Residue replacements in a nanobody against an Adineta steineri LTD domain-containing protein

Target, possibly one domain of the protein: MNLLESEDLGPVCIDECLPDGKYSQLANTSAIQDVDLTGWRLLRSVNNAPEISFAMPSNFKLDNRKSVKIYACDEDSERLPCDLVSSNISTWDVGHTIITRLLNDNDEEKAVHIQMIAK

Starting nanobody, numbered sequentially along the chain: QVQLVETGGGLVQPGGSLKLSCAASGSPVSRLILGWYRQAPGKQRELVATMLLKGRTDSEDSVKGRFTISRDNAKNTVYLQMNSLKPEDTAVYYCNAISVFGPVTEYWGQGTQVTVSS

All structures and binding effects here are computed predictions and should not be taken as measurements.

1. The first candidate makes the binder replacements Leu52Glu and Ser59Asp in CDR2. Leu52 packs against target Leu3, Glu5 and Ile114, while Ser59 grazes target Met1. Computed for this pair: much weaker binding. No reliable pose emerges, plausibly because a carboxylate suits neither the hydrophobic patch nor the acidic target Glu5.

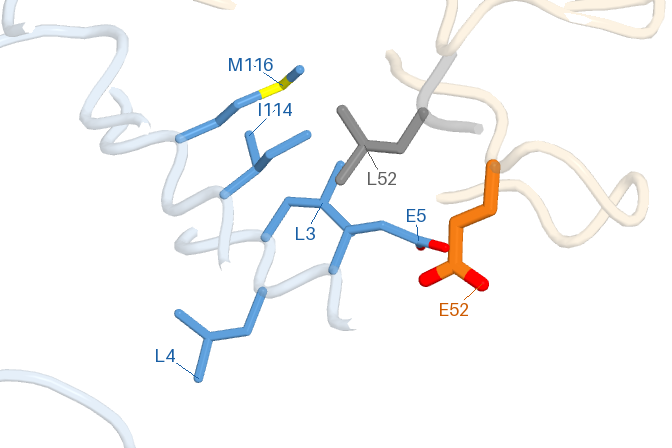
Leu52Glu near target Leu3, Glu5 and Ile114, with the old side chain gray, the new orange and target residues blue. Dashes in these pictures mark polar contacts in a single prediction; the discussion ignores those that don't recur across predictions.

2. Next come Arg56Ser and Thr57Lys. Arg56 hydrogen-bonds to the backbone of target Leu4, and Thr57 brushes target Leu3. This binder is predicted to outperform the start and becomes the incumbent. Ser56 hydrogen-bonds to target Glu5 through backbone and side chain, while Lys57 stays peripheral. Binder Gly55 also bonds to that glutamate and Leu52 reaches target Leu4, although Asp58 loses its bond to target Asn2. The loop seems to settle more closely around the glutamate.

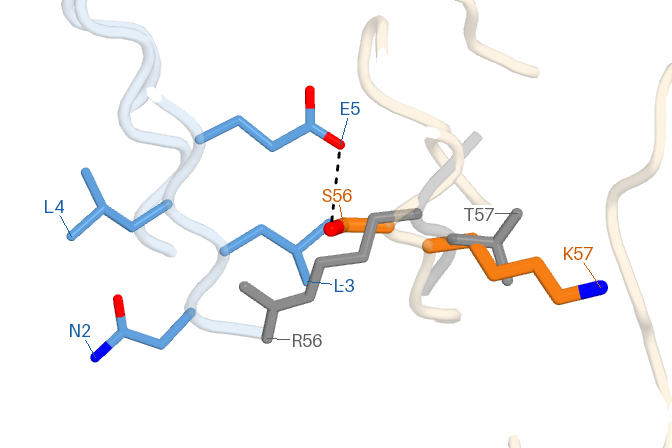
Arg56Ser and Thr57Lys beside target Asn2 through Glu5.

3. This candidate combines Lys54Asn, Lys57Met and Glu106Leu. Lys54 hydrogen-bonds to target Glu5 and the Ser6 backbone, Lys57 skims target Leu3, and Glu106 in CDR3 bonds to target Asn48. The prediction is a far worse binder, with no dependable pose. Lost polar contacts or lost positive charge near the acidic strand could be responsible.

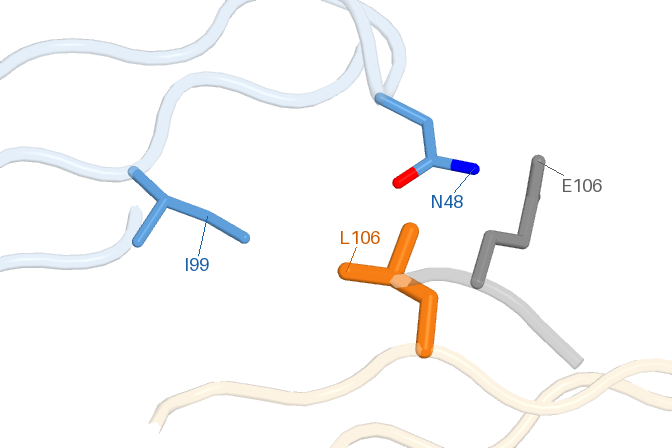
Glu106Leu with target Asn48 and Ile99.

4. Ile33Phe comes with Gly55Lys. Ile33 in CDR1 rests on target Ile99 and Ile114, and the Gly55 backbone bonds to target Glu5. Computed binding drops sharply, and the placement is uncertain. Both replacements add bulk, which might crowd the hydrophobic contact or distort the CDR2 turn.

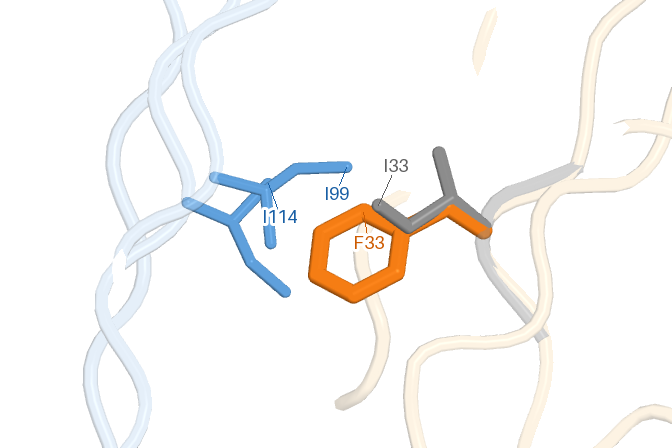
Ile33Phe laid onto the earlier pose, by target Ile99 and Ile114.

5. Here the replacements are Lys57Thr, Asp58Glu and Glu106Gln. Lys57 is marginal to target Leu3, Asp58 lies against target Met1 and Leu3, and Glu106 bonds to target Asn48. The candidate is expected to underperform the incumbent. Each new residue keeps its partners, but binder Thr50, Leu52 and Gly55 lose contact with target Met1, Leu4 and Glu5 respectively, suggesting that CDR2 shifts.

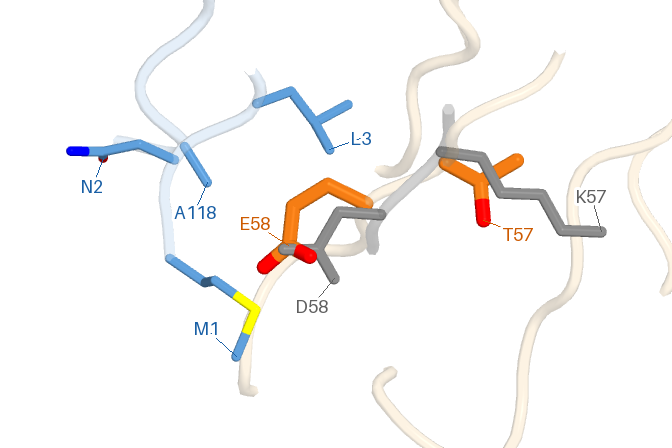
Asp58Glu and Lys57Thr near target Met1, Asn2 and Leu3.

6. Leu52Tyr is paired with Ile98Val. Leu52 nestles among target Leu3, Leu4, Glu5 and Ile114, whereas Ile98 only grazes target Asn48, Thr97 and Ile99. Modelling points to a much worse binder, without a trustworthy pose. Tyrosine may be too large for the leucine's space, though the valine could contribute.

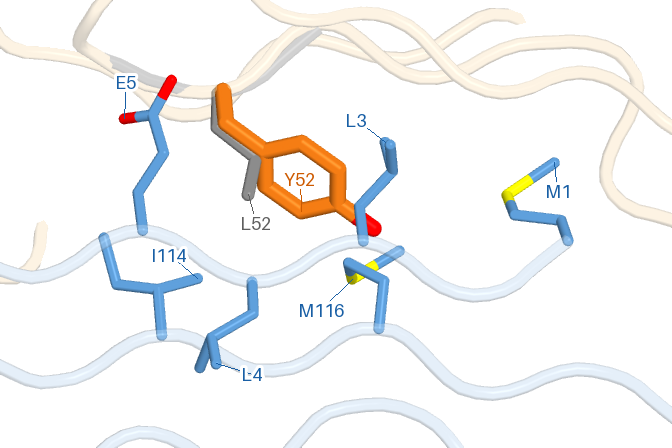
Leu52Tyr overlaid on the earlier pose, among target Leu3, Leu4, Glu5 and Ile114.

7. This candidate carries Ser56Asn, Asp58Tyr and Gly102Arg. Ser56 bonds to target Glu5, Asp58 packs against target Met1 and Leu3, and the Gly102 backbone bonds to target Arg101 and Glu109. The computed result is weaker binding. Asn56 loses the backbone bond, and Tyr58 trades target Leu3 for Ala118. Arg102 forms a salt bridge with target Asp107 but sits close to target Arg101, so repulsion and lost backbone bonds may outweigh the gain.

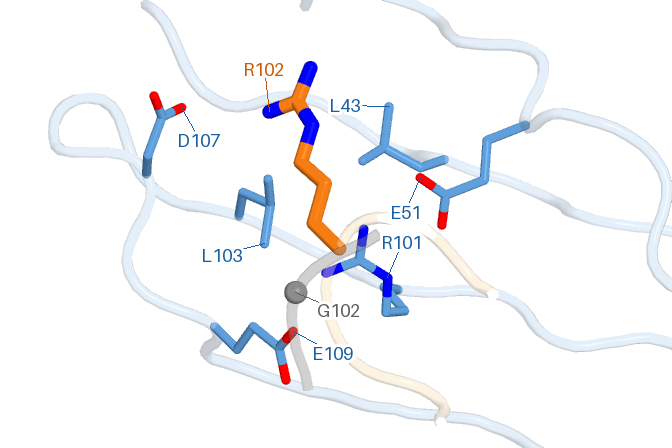
Gly102Arg near target Arg101, Leu103, Asp107 and Glu109.

8. Ser30Asn accompanies Ser56Arg and Lys57Thr, which restore the starting CDR2. Ser30 has no steady partner, Ser56 holds target Glu5, and Lys57 brushes target Leu3. This binder is predicted to trail the incumbent. Asn30 stays clear of the target, Arg56 makes only glancing contact, and the bond from Gly55 to target Glu5 disappears. That supports the Ser56 and Lys57 pair without separating their roles.

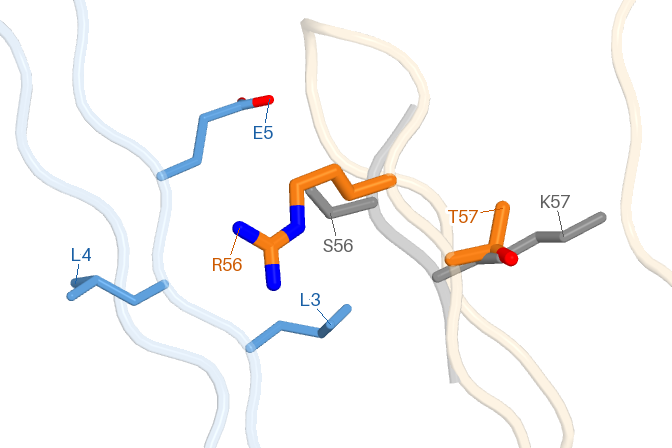
Ser56Arg and Lys57Thr beside target Leu3, Leu4 and Glu5.

9. Leu53Phe is tried with Glu106Gln. Leu53 packs against target Ile114 and makes a backbone bond to target Glu5, while Glu106 bonds to target Asn48. The model indicates a better binder, and both replacements carry forward. Phe53 keeps the old contacts and extends to target Glu7 and Val112; Gln106 keeps its bond. The ring's broader coverage is a plausible reason, though removing a negative charge may also help.

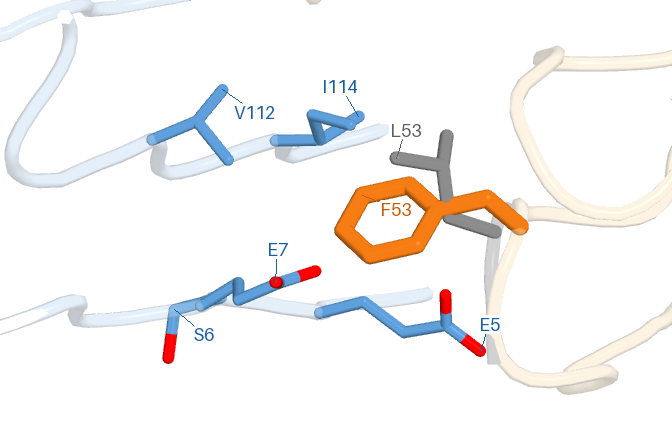
Leu53Phe with target Glu5, Glu7, Val112 and Ile114.

10. Now come Thr50Ile and Phe53Tyr. Thr50 touches target Met1 and Met116, and Phe53 covers target Glu7, Val112 and Ile114. Computed for these two: weaker binding. Ile50 keeps the same partners, while Tyr53 hydrogen-bonds to target Glu7 but leaves Val112. An exposed hydrogen bond may not repay lost hydrophobic packing, but the isoleucine could also be at fault.

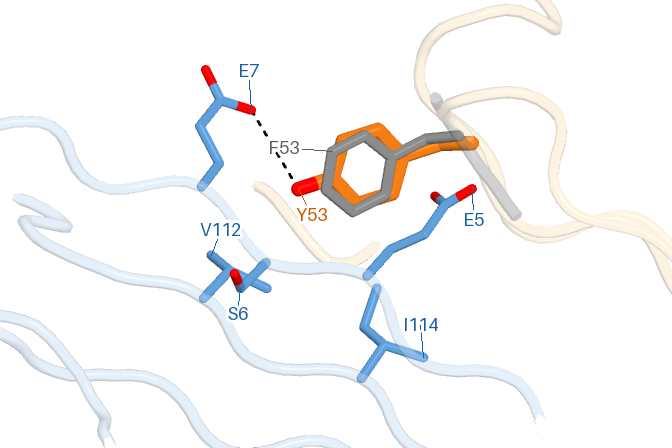
Phe53Tyr near target Glu7, Val112 and Ile114.

11. Ile33Tyr and Leu52Tyr replace residues that share target Ile114, with Ile33 also touching target Ile99 and Leu52 the target's N-terminal strand. The candidate is predicted to fall far behind the incumbent and has no settled pose. As in candidates 4 and 6, aromatic rings may overfill this area.

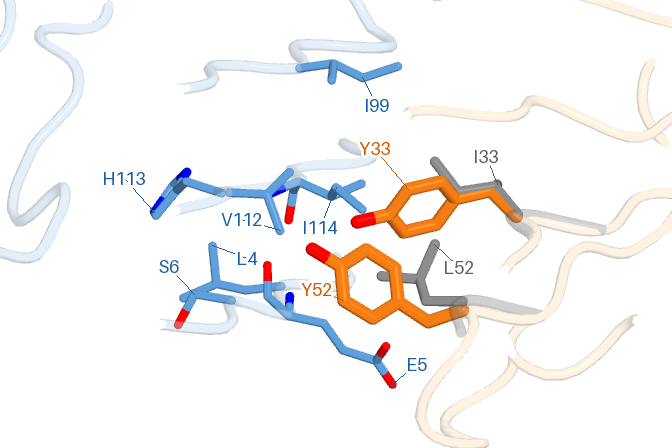
Leu52Tyr and Ile33Tyr laid onto the earlier pose, near target Glu5, Ile99 and Ile114.

12. Leu52His and Phe53Asn alter neighbours that together cover target Leu3, Leu4, Glu5, Glu7, Val112 and Ile114. The forecast is a much worse binder, whose position cannot be fixed reliably. Polar side chains probably cover the hydrophobic part of this surface poorly.

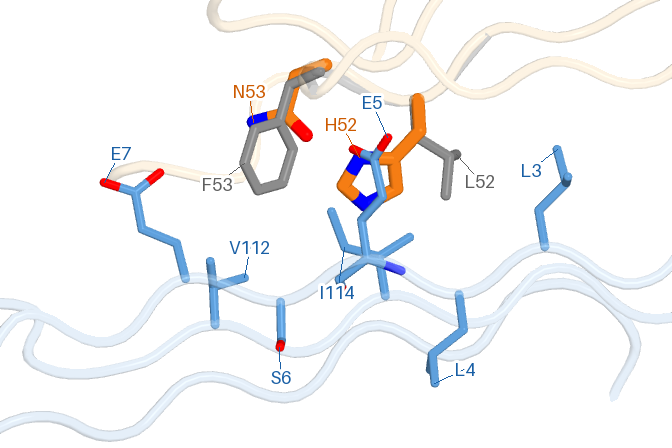
Leu52His and Phe53Asn superposed on the earlier pose, by target Leu3, Glu5, Val112 and Ile114.

13. This candidate has Gly55Leu, Ser56Asp and Ser59Asn. Gly55 and Ser56 bond to target Glu5, and Ser59 skims target Met1. Computed binding is far weaker. Leu55 and Asp56 make no steady contact, Asn59 remains marginal, and binder Leu52 and Phe53 lose some packing. The turn may need glycine's flexibility, and aspartate probably repels the target glutamate.

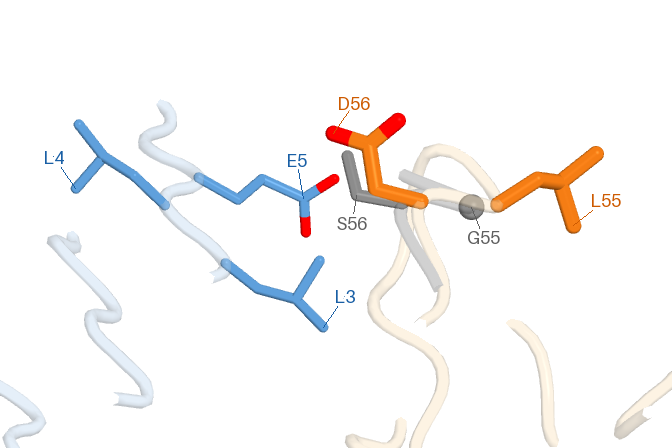
Ser56Asp and Gly55Leu beside target Leu3, Leu4 and Glu5.

14. Leu52Ile comes with Ser59Met. Leu52 sits against target Leu3, Leu4, Glu5 and Ile114, and Ser59 grazes target Met1. The binder is expected to underperform the incumbent by a wide margin. Ile52 exchanges target Leu4 for Met116, while Met59 stays peripheral. Leucine's exact shape may matter, but these modest contact changes hardly explain so large a drop.

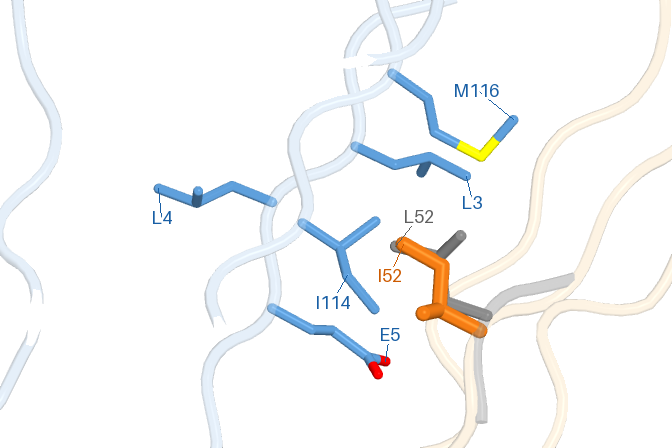
Leu52Ile among target Leu3, Leu4, Glu5, Ile114 and Met116.

15. Ser30Asn, Val100Thr and Gln106Trp are combined. Ser30 has no steady partner, Val100 packs against target Ile99, Val112 and Ile114, and Gln106 bonds to target Asn48. The prediction is a better binder, which becomes the incumbent. Trp106 spreads over target Asn47, Asn48 and Thr97, and binder Ile98 now packs against target Ile99. Asn30 stays away, Thr100 retains only target Ile99, and Phe53 loses target Glu7 and Val112. The broad indole may outweigh those losses, though it is never tested alone.

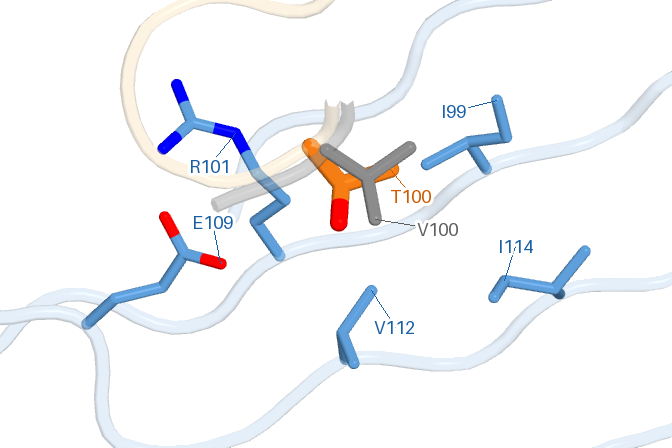
Val100Thr near target Ile99, Val112 and Ile114.

16. Val104Ile is paired with Trp106Glu. Val104 contacts target Ser45, Glu51 and Ile99, and Trp106 covers target Asn47, Asn48 and Thr97. Computed for the pair: much weaker binding. Ile104 loses target Ser45, Glu106 reaches only target Asn48, and binder Ile98 slips off target Ile99. This fits a useful role for tryptophan, although the larger residue at 104 could share the blame.

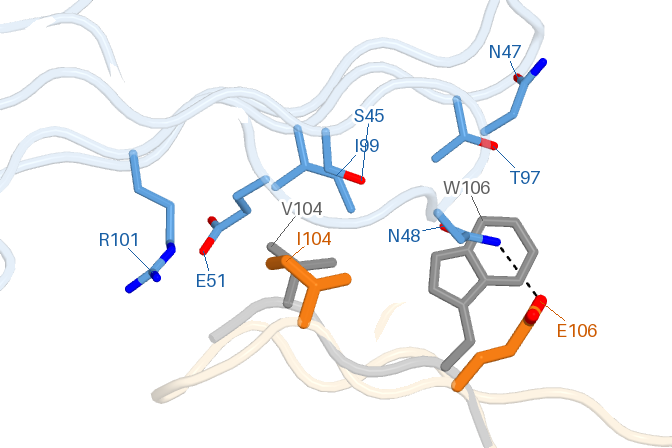
Val104Ile and Trp106Glu with target Ser45, Asn47, Asn48, Thr97 and Ile99.

17. Thr50Ile is tried with Gly55Arg. Thr50 touches target Met1 and Met116, and the Gly55 backbone bonds to target Glu5. The candidate is predicted to do far worse than the incumbent. Arg55 swaps that bond for a salt bridge, Ile50 moves from target Met1 to Leu3, and binder Ile33 and Leu52 lose packing. Charge pairing apparently cannot compensate for the disturbed fit.

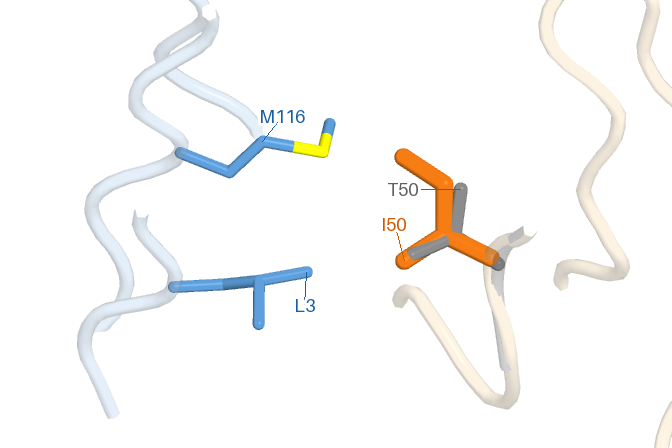
Thr50Ile by target Leu3 and Met116, with the old binder laid onto the new pose.

18. Asp58Glu comes with Gly102Ala. Asp58 lies against target Met1 and Leu3, and the Gly102 backbone bonds to target Arg101. Modelling indicates a worse binder. Glu58 keeps its partners, but Ala102 loses the bond and binder Ile98 comes off target Ile99. As with arginine in candidate 7, a side chain at 102 may disturb the backbone geometry, though both candidates also change position 58.

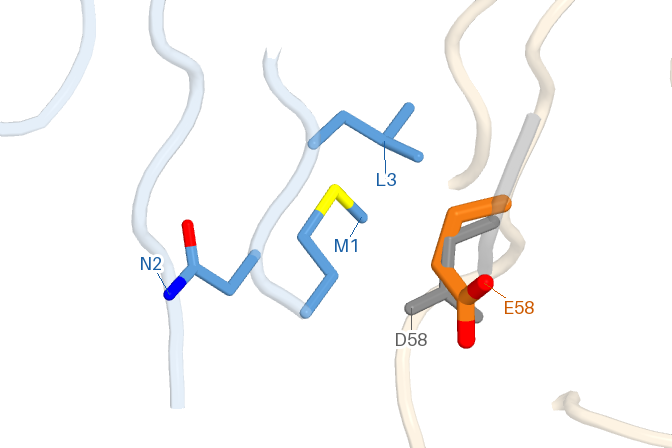
Asp58Glu beside target Met1, Asn2 and Leu3.

The best design overall is candidate 15, carrying Ser30Asn, Leu53Phe, Arg56Ser, Thr57Lys, Val100Thr and Glu106Trp. It is predicted to bind far better than the start, with moderate confidence in the modelled interface.

Final nanobody: QVQLVETGGGLVQPGGSLKLSCAASGSPVNRLILGWYRQAPGKQRELVATMLFKGSKDSEDSVKGRFTISRDNAKNTVYLQMNSLKPEDTAVYYCNAISTFGPVTWYWGQGTQVTVSS

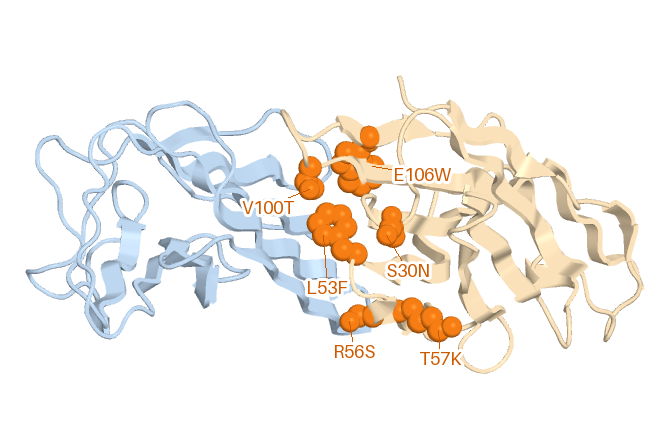
The final complex, with the target pale blue, the binder pale orange and side chains that differ from the start as orange spheres.

For this target, the predictions favor a CDR2 whose backbone at positions 53 to 56 hydrogen-bonds to target Glu5, with Lys54, a flexible Gly55 and a small polar Ser56. Beside it, they favor aliphatic Ile33 and Leu52 and aromatic Phe53 around target Ile114, with short Thr50 and Asp58 near target Met1. In CDR3, they favor compact Thr100 and Val104 against target Ile99, Gly102 beside target Arg101, and a broad Trp106 over target Asn47, Asn48 and Thr97.

They argue against rings at binder position 33, departures from leucine at 52, side chains at 55 or 102, and acids near target Glu5. Because every candidate changes several residues, each single-position preference remains an inference.